# A nanobody against a ubiquitin-like domain from Candidatus Arthromitus

The starting design was a 125-residue nanobody (VHH), modelled against a ubiquitin-like domain-containing protein from an unclassified Candidatus Arthromitus. All structures and binding effects described here come from computation rather than measurement. Residues are numbered sequentially along each chain, not by an antibody scheme.

Target sequence, possibly one domain of the protein: MVYIQVCIPEKNRIYDFKISTQLNIATLKSLILEAVYNVKYDNEFIRENYLFLSFNDNKKLEDDLTIDDYAIHNGEKFLLI

Starting nanobody: QVQLQESGGGTVQPGGSLKLSCSAAPEFFGGNNILGWFRQAPGQEREFVAGISIRSGTLYYADSVKGRFTISRDNAMNAVYLQMNSVKAEDTAVYYCAAIVIRSSGTDSSFRTYWGQGTQVTVSS

Co-folded model of the target and the binder:
Amino acid sequence: MVYIQVCIPEKNRIYDFKISTQLNIATLKSLILEAVYNVKYDNEFIRENYLFLSFNDNKKLEDDLTIDDYAIHNGEKFLLI
Amino acid sequence: QVQLQESGGGTVQPGGSLKLSCSAAPEFFGGNNILGWFRQAPGQEREFVAGISIRSGTLYYADSVKGRFTISRDNAMNAVYLQMNSVKAEDTAVYYCAAIVIRSSGTDSSFRTYWGQGTQVTVSS
């Protein structure tokens, strides 16, 4: 389990999540969007229309990789745009 | 005081082209800021279209617009552009210029998104 912060520009807010390190980025995006917007989008829409970026250097995290693949630490921040 | 201002919206036929412009305050063109475009169709949430990382110059596109839309910037004009080609009915929306301002100071970091007023793009035959 890892704690992360997700910045959502459309909301001008930062959200805290506790997540399994085995989740891939696509699944993570879906969970975040459902929690924040209370709406289920189909997975293809999410993949096509939302990017997950590292906060400090704007690097895109790839949908098929996991939290564990990126060696993410507790308290790390991301942008979901 | 207006910090972001869009222009270039209008009506365009399917398969046509349109270019949007955003005049942005000079201070947005620094740091790890991302400048870009979001859009909102009626009854939907605002969604990302395209962006530029100011520090790295990296370009980002939603997959739904890749190959059809091109984002660019003009350093001399403090402007960001969205060239929309091969437009579809699904591209009909209000398009917003946005600046995602990212601050990092020691162990603290913050962000804030600034929005333009929006410009309507309508794709109709």
């Amino acid at each position: 389990m890892v704690y992360i912060q997700v910045c959502i520009p459309e909301k001008n807010r930062i959200y805290d999540f506790k997540i399994s390190t085995q989740l891939n980025i696509a699944t993570l995006k879906s969970l975040i969007l459902e929690a924040v917007y209370n709406v289920k989008y189909d997975n293809e829409f999410i993949r096509e229309n939302y990017l997950f970026l590292s906060f400090n250097d704007n690097k895109k995290l790839e949908d098929d990789l996991t939290i564990d693949d990126y060696a993410i630490h507790n308290g790390e921040k991301f942008l979901l745009i | 005081q207006v910090q972001l201002q869009e222009s270039g919206g209008g009506t365009v036929q399917p398969g046509g082209s349109l270019k949007l412009s955003c005049s942005a305050a000079p201070e947005f063109f620094g740091g790890n800021n991302i400048l870009g475009w979001f859009r909102q169709a009626p009854g939907q949430e605002r969604e990302f279209v395209a962006g530029i990382s100011i520090r790295s110059g990296t370009l980002y596109y939603a997959d739904s617009v890749k190959g059809r839309f091109t984002i660019s910037r003009d350093n001399a004009m403090n402007a960001v552009y969205l060239q929309m080609n091969s437009v579809k009915a699904e591209d009909t929306a209000v398009y917003y210029c946005a600046a995602i301002v990212i601050r990092s100071s020691g162990t603290d970091s913050s962000f804030r998104t600034y929005w333009g007023q929006g410009t309507q793009v309508t794709v109709s035959s």

The nanobody sat on the target with both its loops and its framework. In CDR3, Phe111 lay among target Cys7, Ile8, Pro9, Asn12, Arg13, Ile14 and Phe55. Nearby, binder Ile100 and Thr113 rested against target Pro9, while binder Ile102 and Ser109 met target Phe55.

CDR1 and CDR2 gathered around the target loop carrying Asn56 and Asn58. In the framework, Phe48 covered target Leu51 and Ile81, and Asp63 and Ser64 hydrogen-bonded to target Glu48 and Asn49, respectively. Each trial made one or two swaps in the running best, initially this design, and was compared with it.

## Around target Phe55 and Asn58

Trial 1 made Ser110→Thr in CDR3, and predicted binding moved neither up nor down. Serine only grazed target Phe55 and Lys77, and threonine did the same, so its extra methyl group apparently found little to do. The starting design remained the running best.

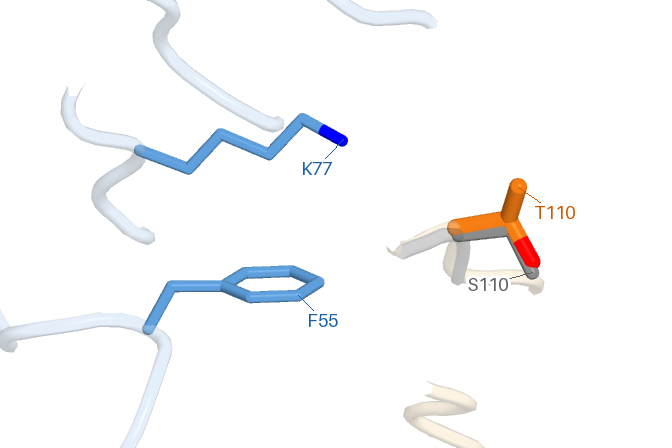
Ser110→Thr beside target Phe55 and Lys77, with the old side chain in gray, the new one in orange and target residues in blue. Each close-up shows one of several predicted models, with close polar atoms joined by dashes; the text goes by what most predictions agree on, which may be fewer bonds.

In trial 2, the predicted effect of Ser53→Ala in CDR2 was that binding got neither stronger nor weaker. Alanine gave up the hydrogen bond to target Asn58 but still lay against that residue. This suggested that a close fit mattered more here than the hydroxyl. The swap was not kept.

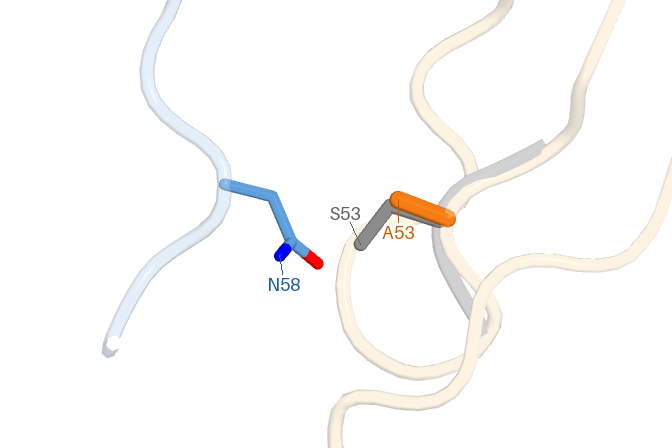
Ser53→Ala beside target Asn58.

Trial 3 paired Ser109→Phe with Ser110→Met, a variant predicted to preserve affinity. Phe109 kept contact with target Phe55 and Lys77 and reached Cys7 and Ile14, but lost the hydrogen bonds that serine had made to Lys77. Met110 had no lasting contact with the target. New nonpolar contact may have offset the lost polar bonds, although contacts shifted elsewhere too. Neither swap was carried forward.

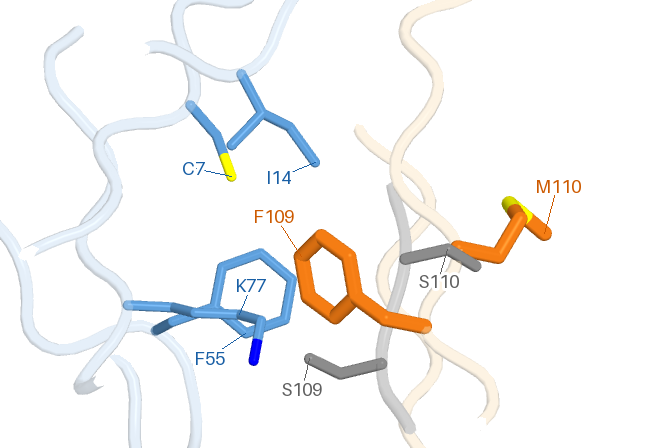
Ser109→Phe and Ser110→Met with target Cys7, Ile14, Phe55 and Lys77.

## CDR3 between target Pro9 and Phe55

Trial 4 made Thr113→His, and predicted binding fell sharply. Threonine had rested against target Pro9 and hydrogen-bonded to its backbone, while its own backbone bonded to target Asn12. With histidine, the complex could not be modelled reliably, so there were no new contacts to read. An imidazole ring was plausibly too large so close to the target's main chain. The swap was dropped.

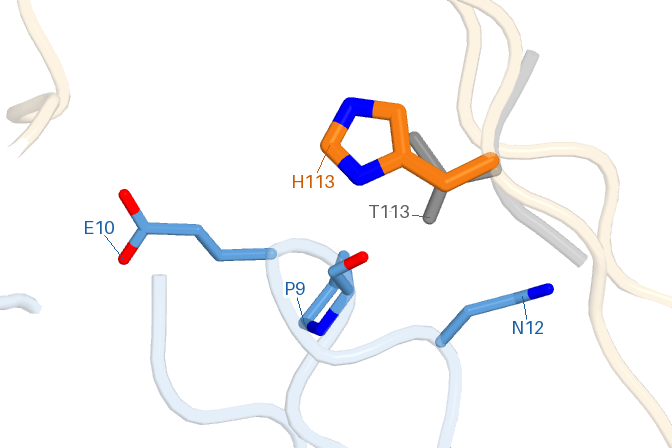
Thr113→His near target Pro9, Glu10 and Asn12.

In trial 5, Ser104→Phe and Ser109→Lys together were expected to leave binding much as it was. Ser104 had only brushed target Asn56, and phenylalanine found no steady partner. Lys109 kept the contact with target Phe55 and the backbone bond to Lys77, and traded the other bond to Lys77 for one to Asn56. Position 109 thus seemed able to accept quite different side chains. The running best was unchanged.

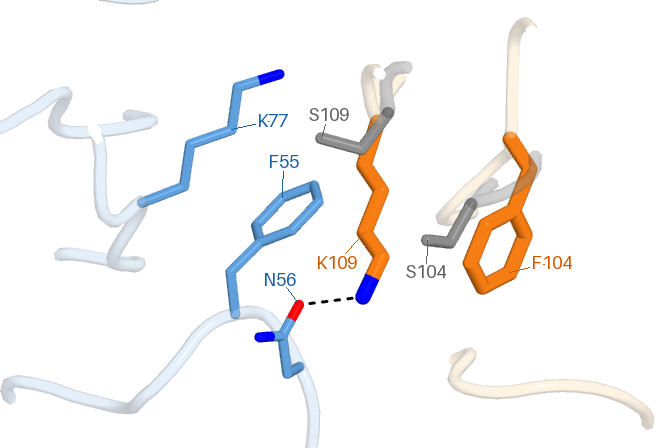
Ser104→Phe and Ser109→Lys with target Phe55, Asn56 and Lys77.

The variant in trial 6, Phe111→Thr with Arg112→Ala, was predicted to lower affinity and was discarded. Its placement on the target was too uncertain to interpret. Phe111 had filled a broad patch running from target Cys7 to Ile14 and across to Phe55, whereas Arg112 had only skimmed target Asn12. Loss of the ring was the likelier cause, but this trial could not separate the swaps.

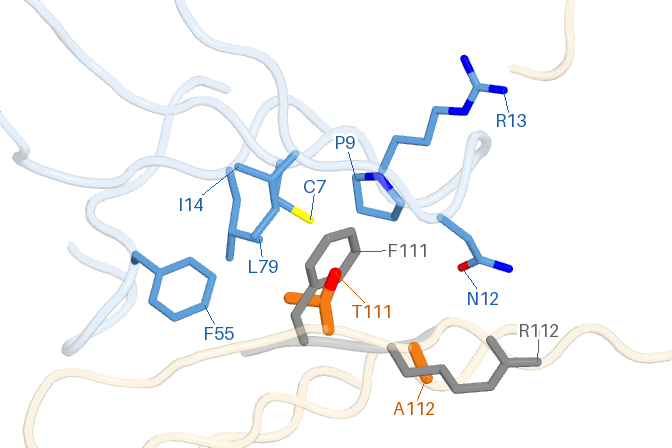
Phe111→Thr and Arg112→Ala with target Cys7, Pro9, Asn12, Arg13, Ile14, Phe55 and Leu79.

Trial 7 made Phe111→Leu alone, and predicted binding went down. Leucine held on to target Cys7, Pro9 and Asn12 but no longer reached Ile8, Arg13, Ile14 or Phe55. Binder Ser109 also lost its backbone bond to target Lys77. Being hydrophobic was apparently not enough, since leucine lacks the breadth of a flat ring. Phenylalanine stayed.

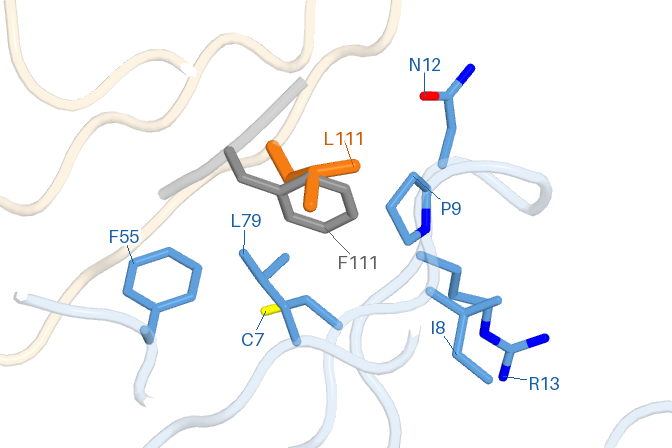
Phe111→Leu among target Cys7, Ile8, Pro9, Asn12, Arg13, Phe55 and Leu79.

The computed effect of Arg112→Ser in trial 8 was no real change in binding, and it was not adopted. Both residues made only glancing contact with target Asn12. Arginine's length and charge therefore seemed dispensable, which pointed further toward position 111 as the source of the loss in trial 6.

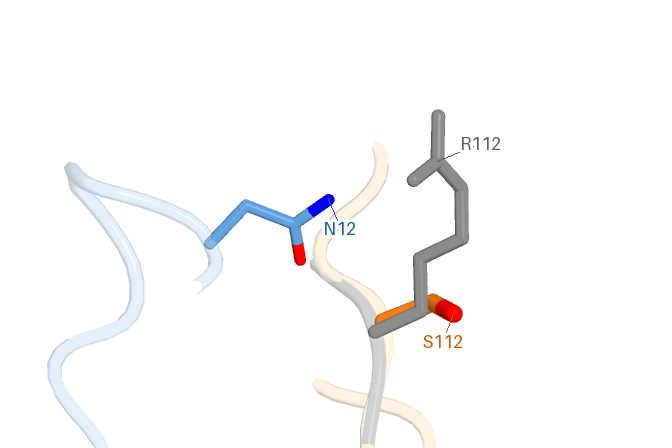
Arg112→Ser beside target Asn12.

## The target's strands and the Pro9 patch

Trial 9 combined Tyr60→Ile in CDR2 with Ser110→Tyr in CDR3, and the pair was predicted to enhance affinity. Tyr60 had lain against target Leu51, Leu53 and Asn58 and bonded to the backbone of Asn58, while isoleucine hardly reached them. Tyr110 only brushed target Phe55, so neither new side chain explained the gain directly.

Elsewhere, binder Phe38 picked up target Pro9, binder Glu47 met target Asn49, and binder Ile102 reached target Leu79. Binder Lys66 no longer sat near the like charge of target Lys60, though binder Ser109 and Thr113 each lost a hydrogen bond. The nanobody may have settled into a better position, but neither swap could be credited alone. Both entered the running best.

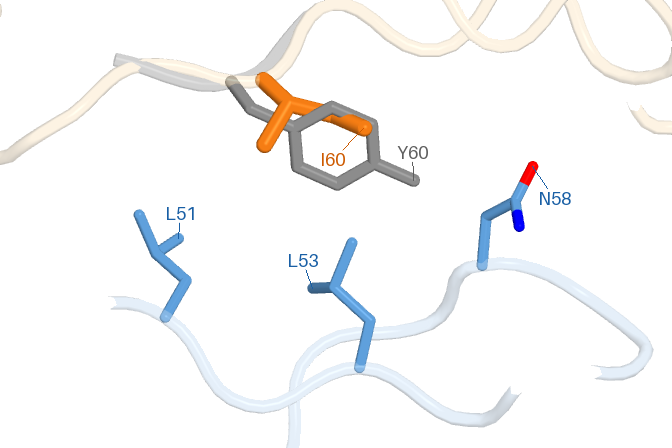
Tyr60→Ile beside target Leu51, Leu53 and Asn58.

Trial 10 made Phe111→Tyr, and predicted binding dropped steeply. Tyrosine kept target Cys7, Asn12, Ile14 and Leu79 and added Arg13, but lost Ile8, Pro9 and Phe55. Like charges also came close, binder Glu45 to target Glu10 and binder Lys66 to target Lys60. The hydroxyl, which is costly to bury without a partner, probably displaced the ring. The swap was rejected.

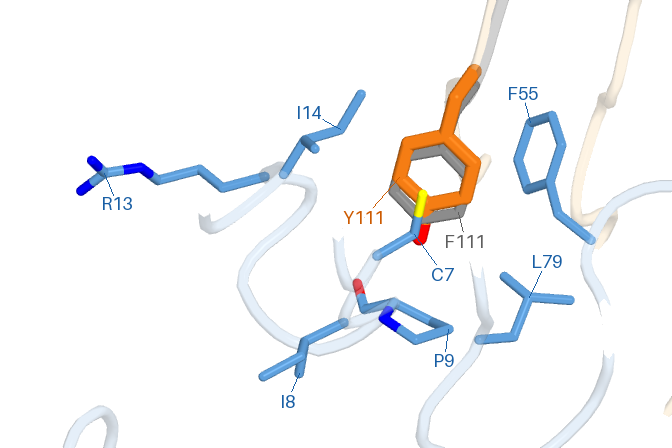
Phe111→Tyr among target Cys7, Ile8, Pro9, Arg13, Ile14, Phe55 and Leu79.

In trial 11, Ile102→Trp with Ser109→Ile was predicted to give much weaker binding. Trp102 added target Cys7 to the existing contacts with Phe55 and Leu79, and Ile109 lay against target Lys77 as well as Phe55. However, binder Phe111 lost target Leu79, and binder Ser64 lost its bond to target Asn49. The larger side chains may have crowded the site around Phe111, although the fault could not be assigned to either one. Both were dropped.

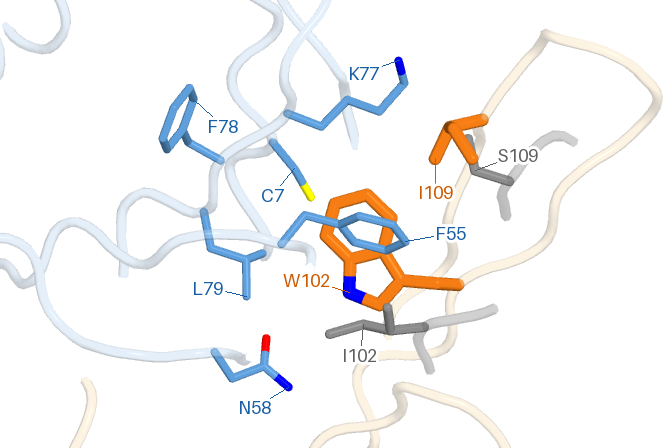
Ile102→Trp and Ser109→Ile with target Cys7, Phe55, Asn58, Lys77, Phe78 and Leu79.

Variant Ile100→Tyr, in trial 12, was predicted to lower affinity greatly. Isoleucine had sat against target Pro9, and tyrosine yielded no dependable model of the complex. A long, rigid ring with a polar tip may not have fitted where a compact aliphatic side chain did. Isoleucine was retained.

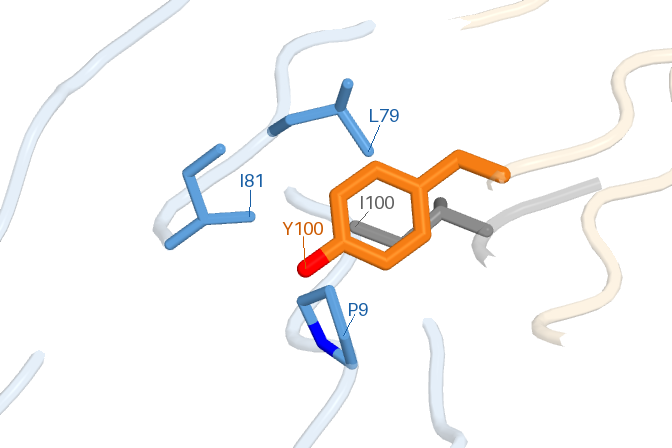
Ile100→Tyr near target Pro9, Leu79 and Ile81.

Trial 13 made Thr113→Ser, and predicted binding rose. In the running best, threonine touched target Pro9 and bonded through its backbone to target Asn12. Serine kept these contacts, restored the hydrogen bond to the Pro9 backbone and added another to Asn12. Binder Phe38 also gained contact with target Ile81. Removing the methyl group probably let the hydroxyl approach its partners more easily, in keeping with the tight space suggested by histidine. This became the running best.

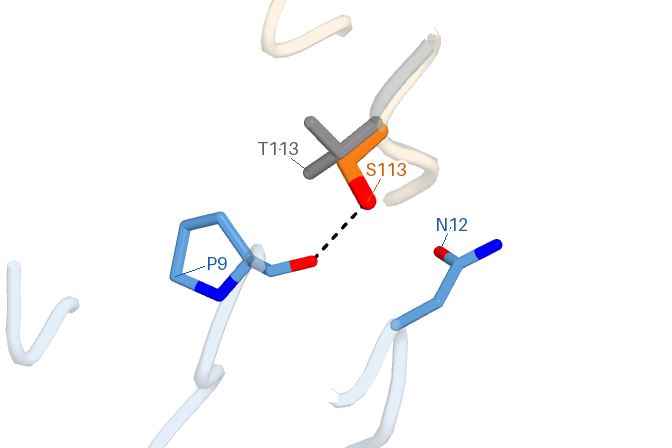
Thr113→Ser beside target Pro9 and Asn12.

## The interface rim and the Phe55–Asn58 loop

In trial 14, Gly30→Ser in CDR1 was expected to weaken binding, and it was not kept. Neither residue made steady contact with the target, so the contacts did not explain the result. Glycine may have allowed a loop shape that is harder for serine to adopt.

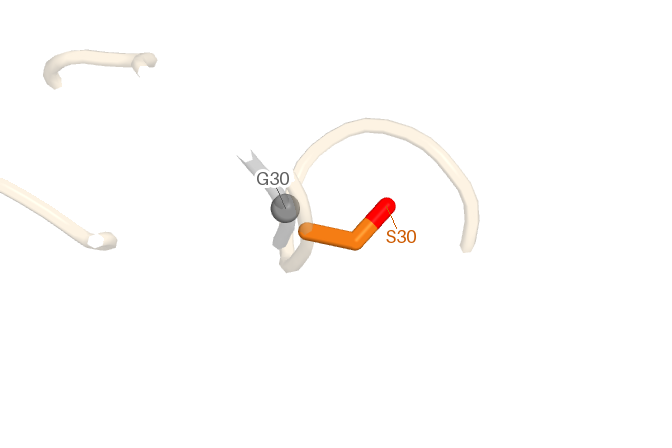
Gly30→Ser, with no target residue close enough to be drawn.

Trial 15 tested Arg112→Trp, a variant predicted to lower affinity severely. Tryptophan, like arginine, only skimmed target Asn12, but its neighbours changed. Binder Ile102 and Phe111 both lost target Leu79, and binder Ser109 exchanged its hydrogen bond to target Lys77 for one made through its backbone. Since serine had been tolerated at 112, the bulky indole probably disturbed the way CDR3 sat. Arginine stayed.

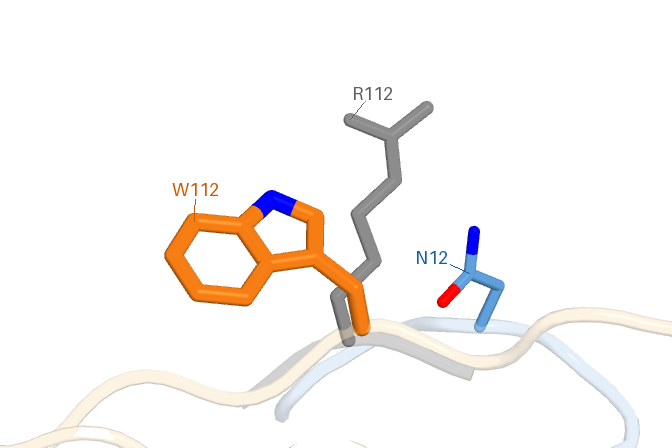
Arg112→Trp beside target Asn12.

Trial 16 made Ser53→Asn, and predicted binding declined. Asparagine still hydrogen-bonded to target Asn58 but no longer fitted closely against it, and binder Asn32 lost a bond to the backbone of target Phe55. Together with the neutral alanine result, this suggested that small size mattered more at 53 than hydrogen bonding. The swap was discarded.

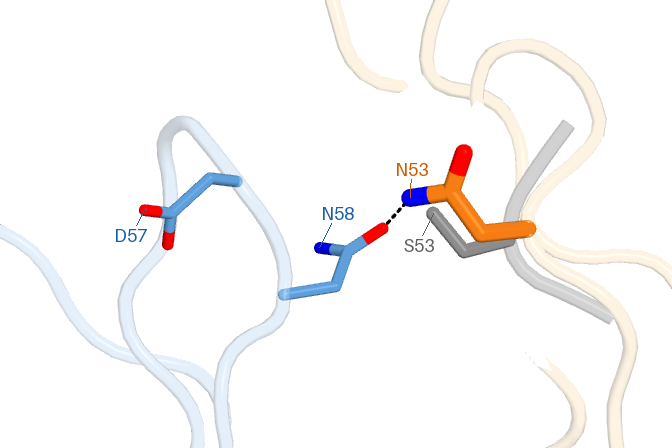
Ser53→Asn beside target Asp57 and Asn58.

In trial 17, the predicted effect of Ile102→Lys was stronger binding. Lysine kept isoleucine's contacts with target Phe55 and Leu79 and added hydrogen bonds to the Phe55 backbone and to Asn58. Binder Asn32 also gained a bond to target Asn58. Lysine seemed to suit this boundary between nonpolar and polar surface, with a slender hydrocarbon chain for one and an amino group for the other. The swap joined the running best.

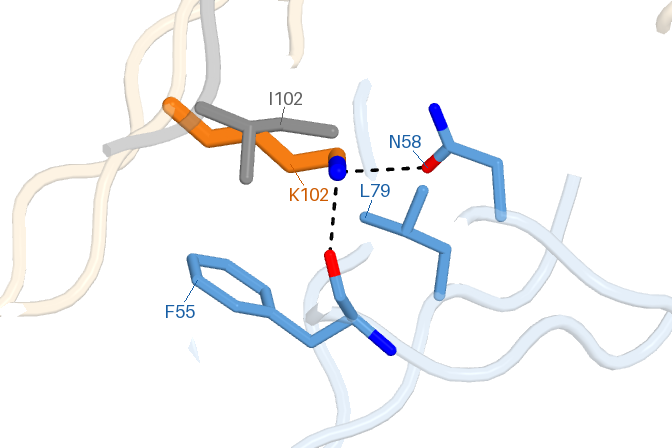
Ile102→Lys with target Phe55, Asn58 and Leu79.

Trial 18 made Arg112→Lys, which was predicted to preserve affinity. Another flexible, positively charged side chain made the same faint contact with target Asn12, and the running best stayed as it was.

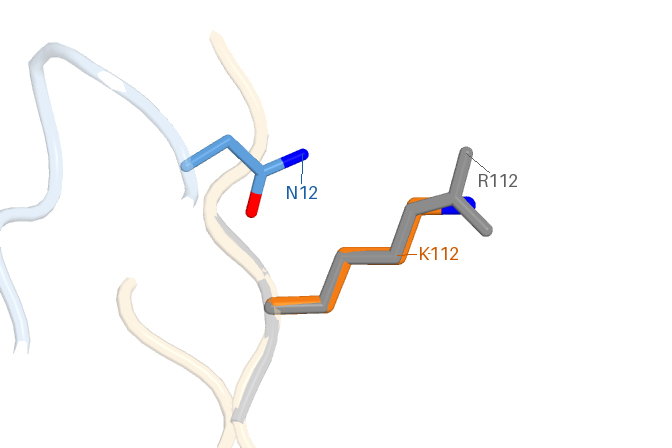
Arg112→Lys beside target Asn12.

## The whole interface

The best design overall came from trial 17 and carried Tyr60→Ile, Ile102→Lys, Ser110→Tyr and Thr113→Ser. It was predicted to bind far better than the starting design, and its interface was modelled with confidence.

Final nanobody: QVQLQESGGGTVQPGGSLKLSCSAAPEFFGGNNILGWFRQAPGQEREFVAGISIRSGTLIYADSVKGRFTISRDNAMNAVYLQMNSVKAEDTAVYYCAAIVKRSSGTDSYFRSYWGQGTQVTVSS

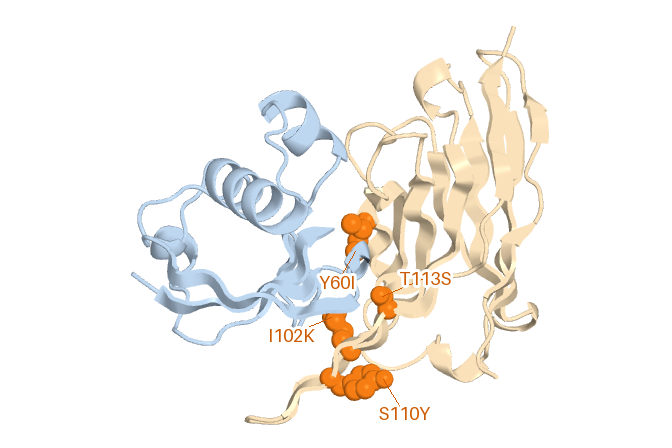
The final complex, with the target in pale blue, the binder in pale orange and the side chains that differ from the start as orange spheres.

The predictions favored a CDR3 anchored by phenylalanine at 111, spanning the target patch around Cys7, Pro9, Ile14, Phe55 and Leu79. Around that anchor they favored compact isoleucine at 100 against target Pro9, serine at 113 bonding to target Pro9 and Asn12, and lysine at 102 linking target Phe55, Leu79 and Asn58.

Outside CDR3, they favored a small residue at 53 beside target Asn58 and glycine at 30. Ile60 was supported only in combination with Tyr110. Binder Phe48 on target Leu51 and Ile81, and binder Asp63 and Ser64 along target Arg47 to Asn49, formed the untested framework side of the final interface.

The predictions disfavored both leucine and tyrosine at 111, as well as tyrosine at 100, tryptophan at 112, histidine at 113, asparagine at 53 and the pairing of Trp102 with Ile109. Overall, they favored preserving the fit of Phe111 and adding hydrogen bonds around it with small or slender side chains.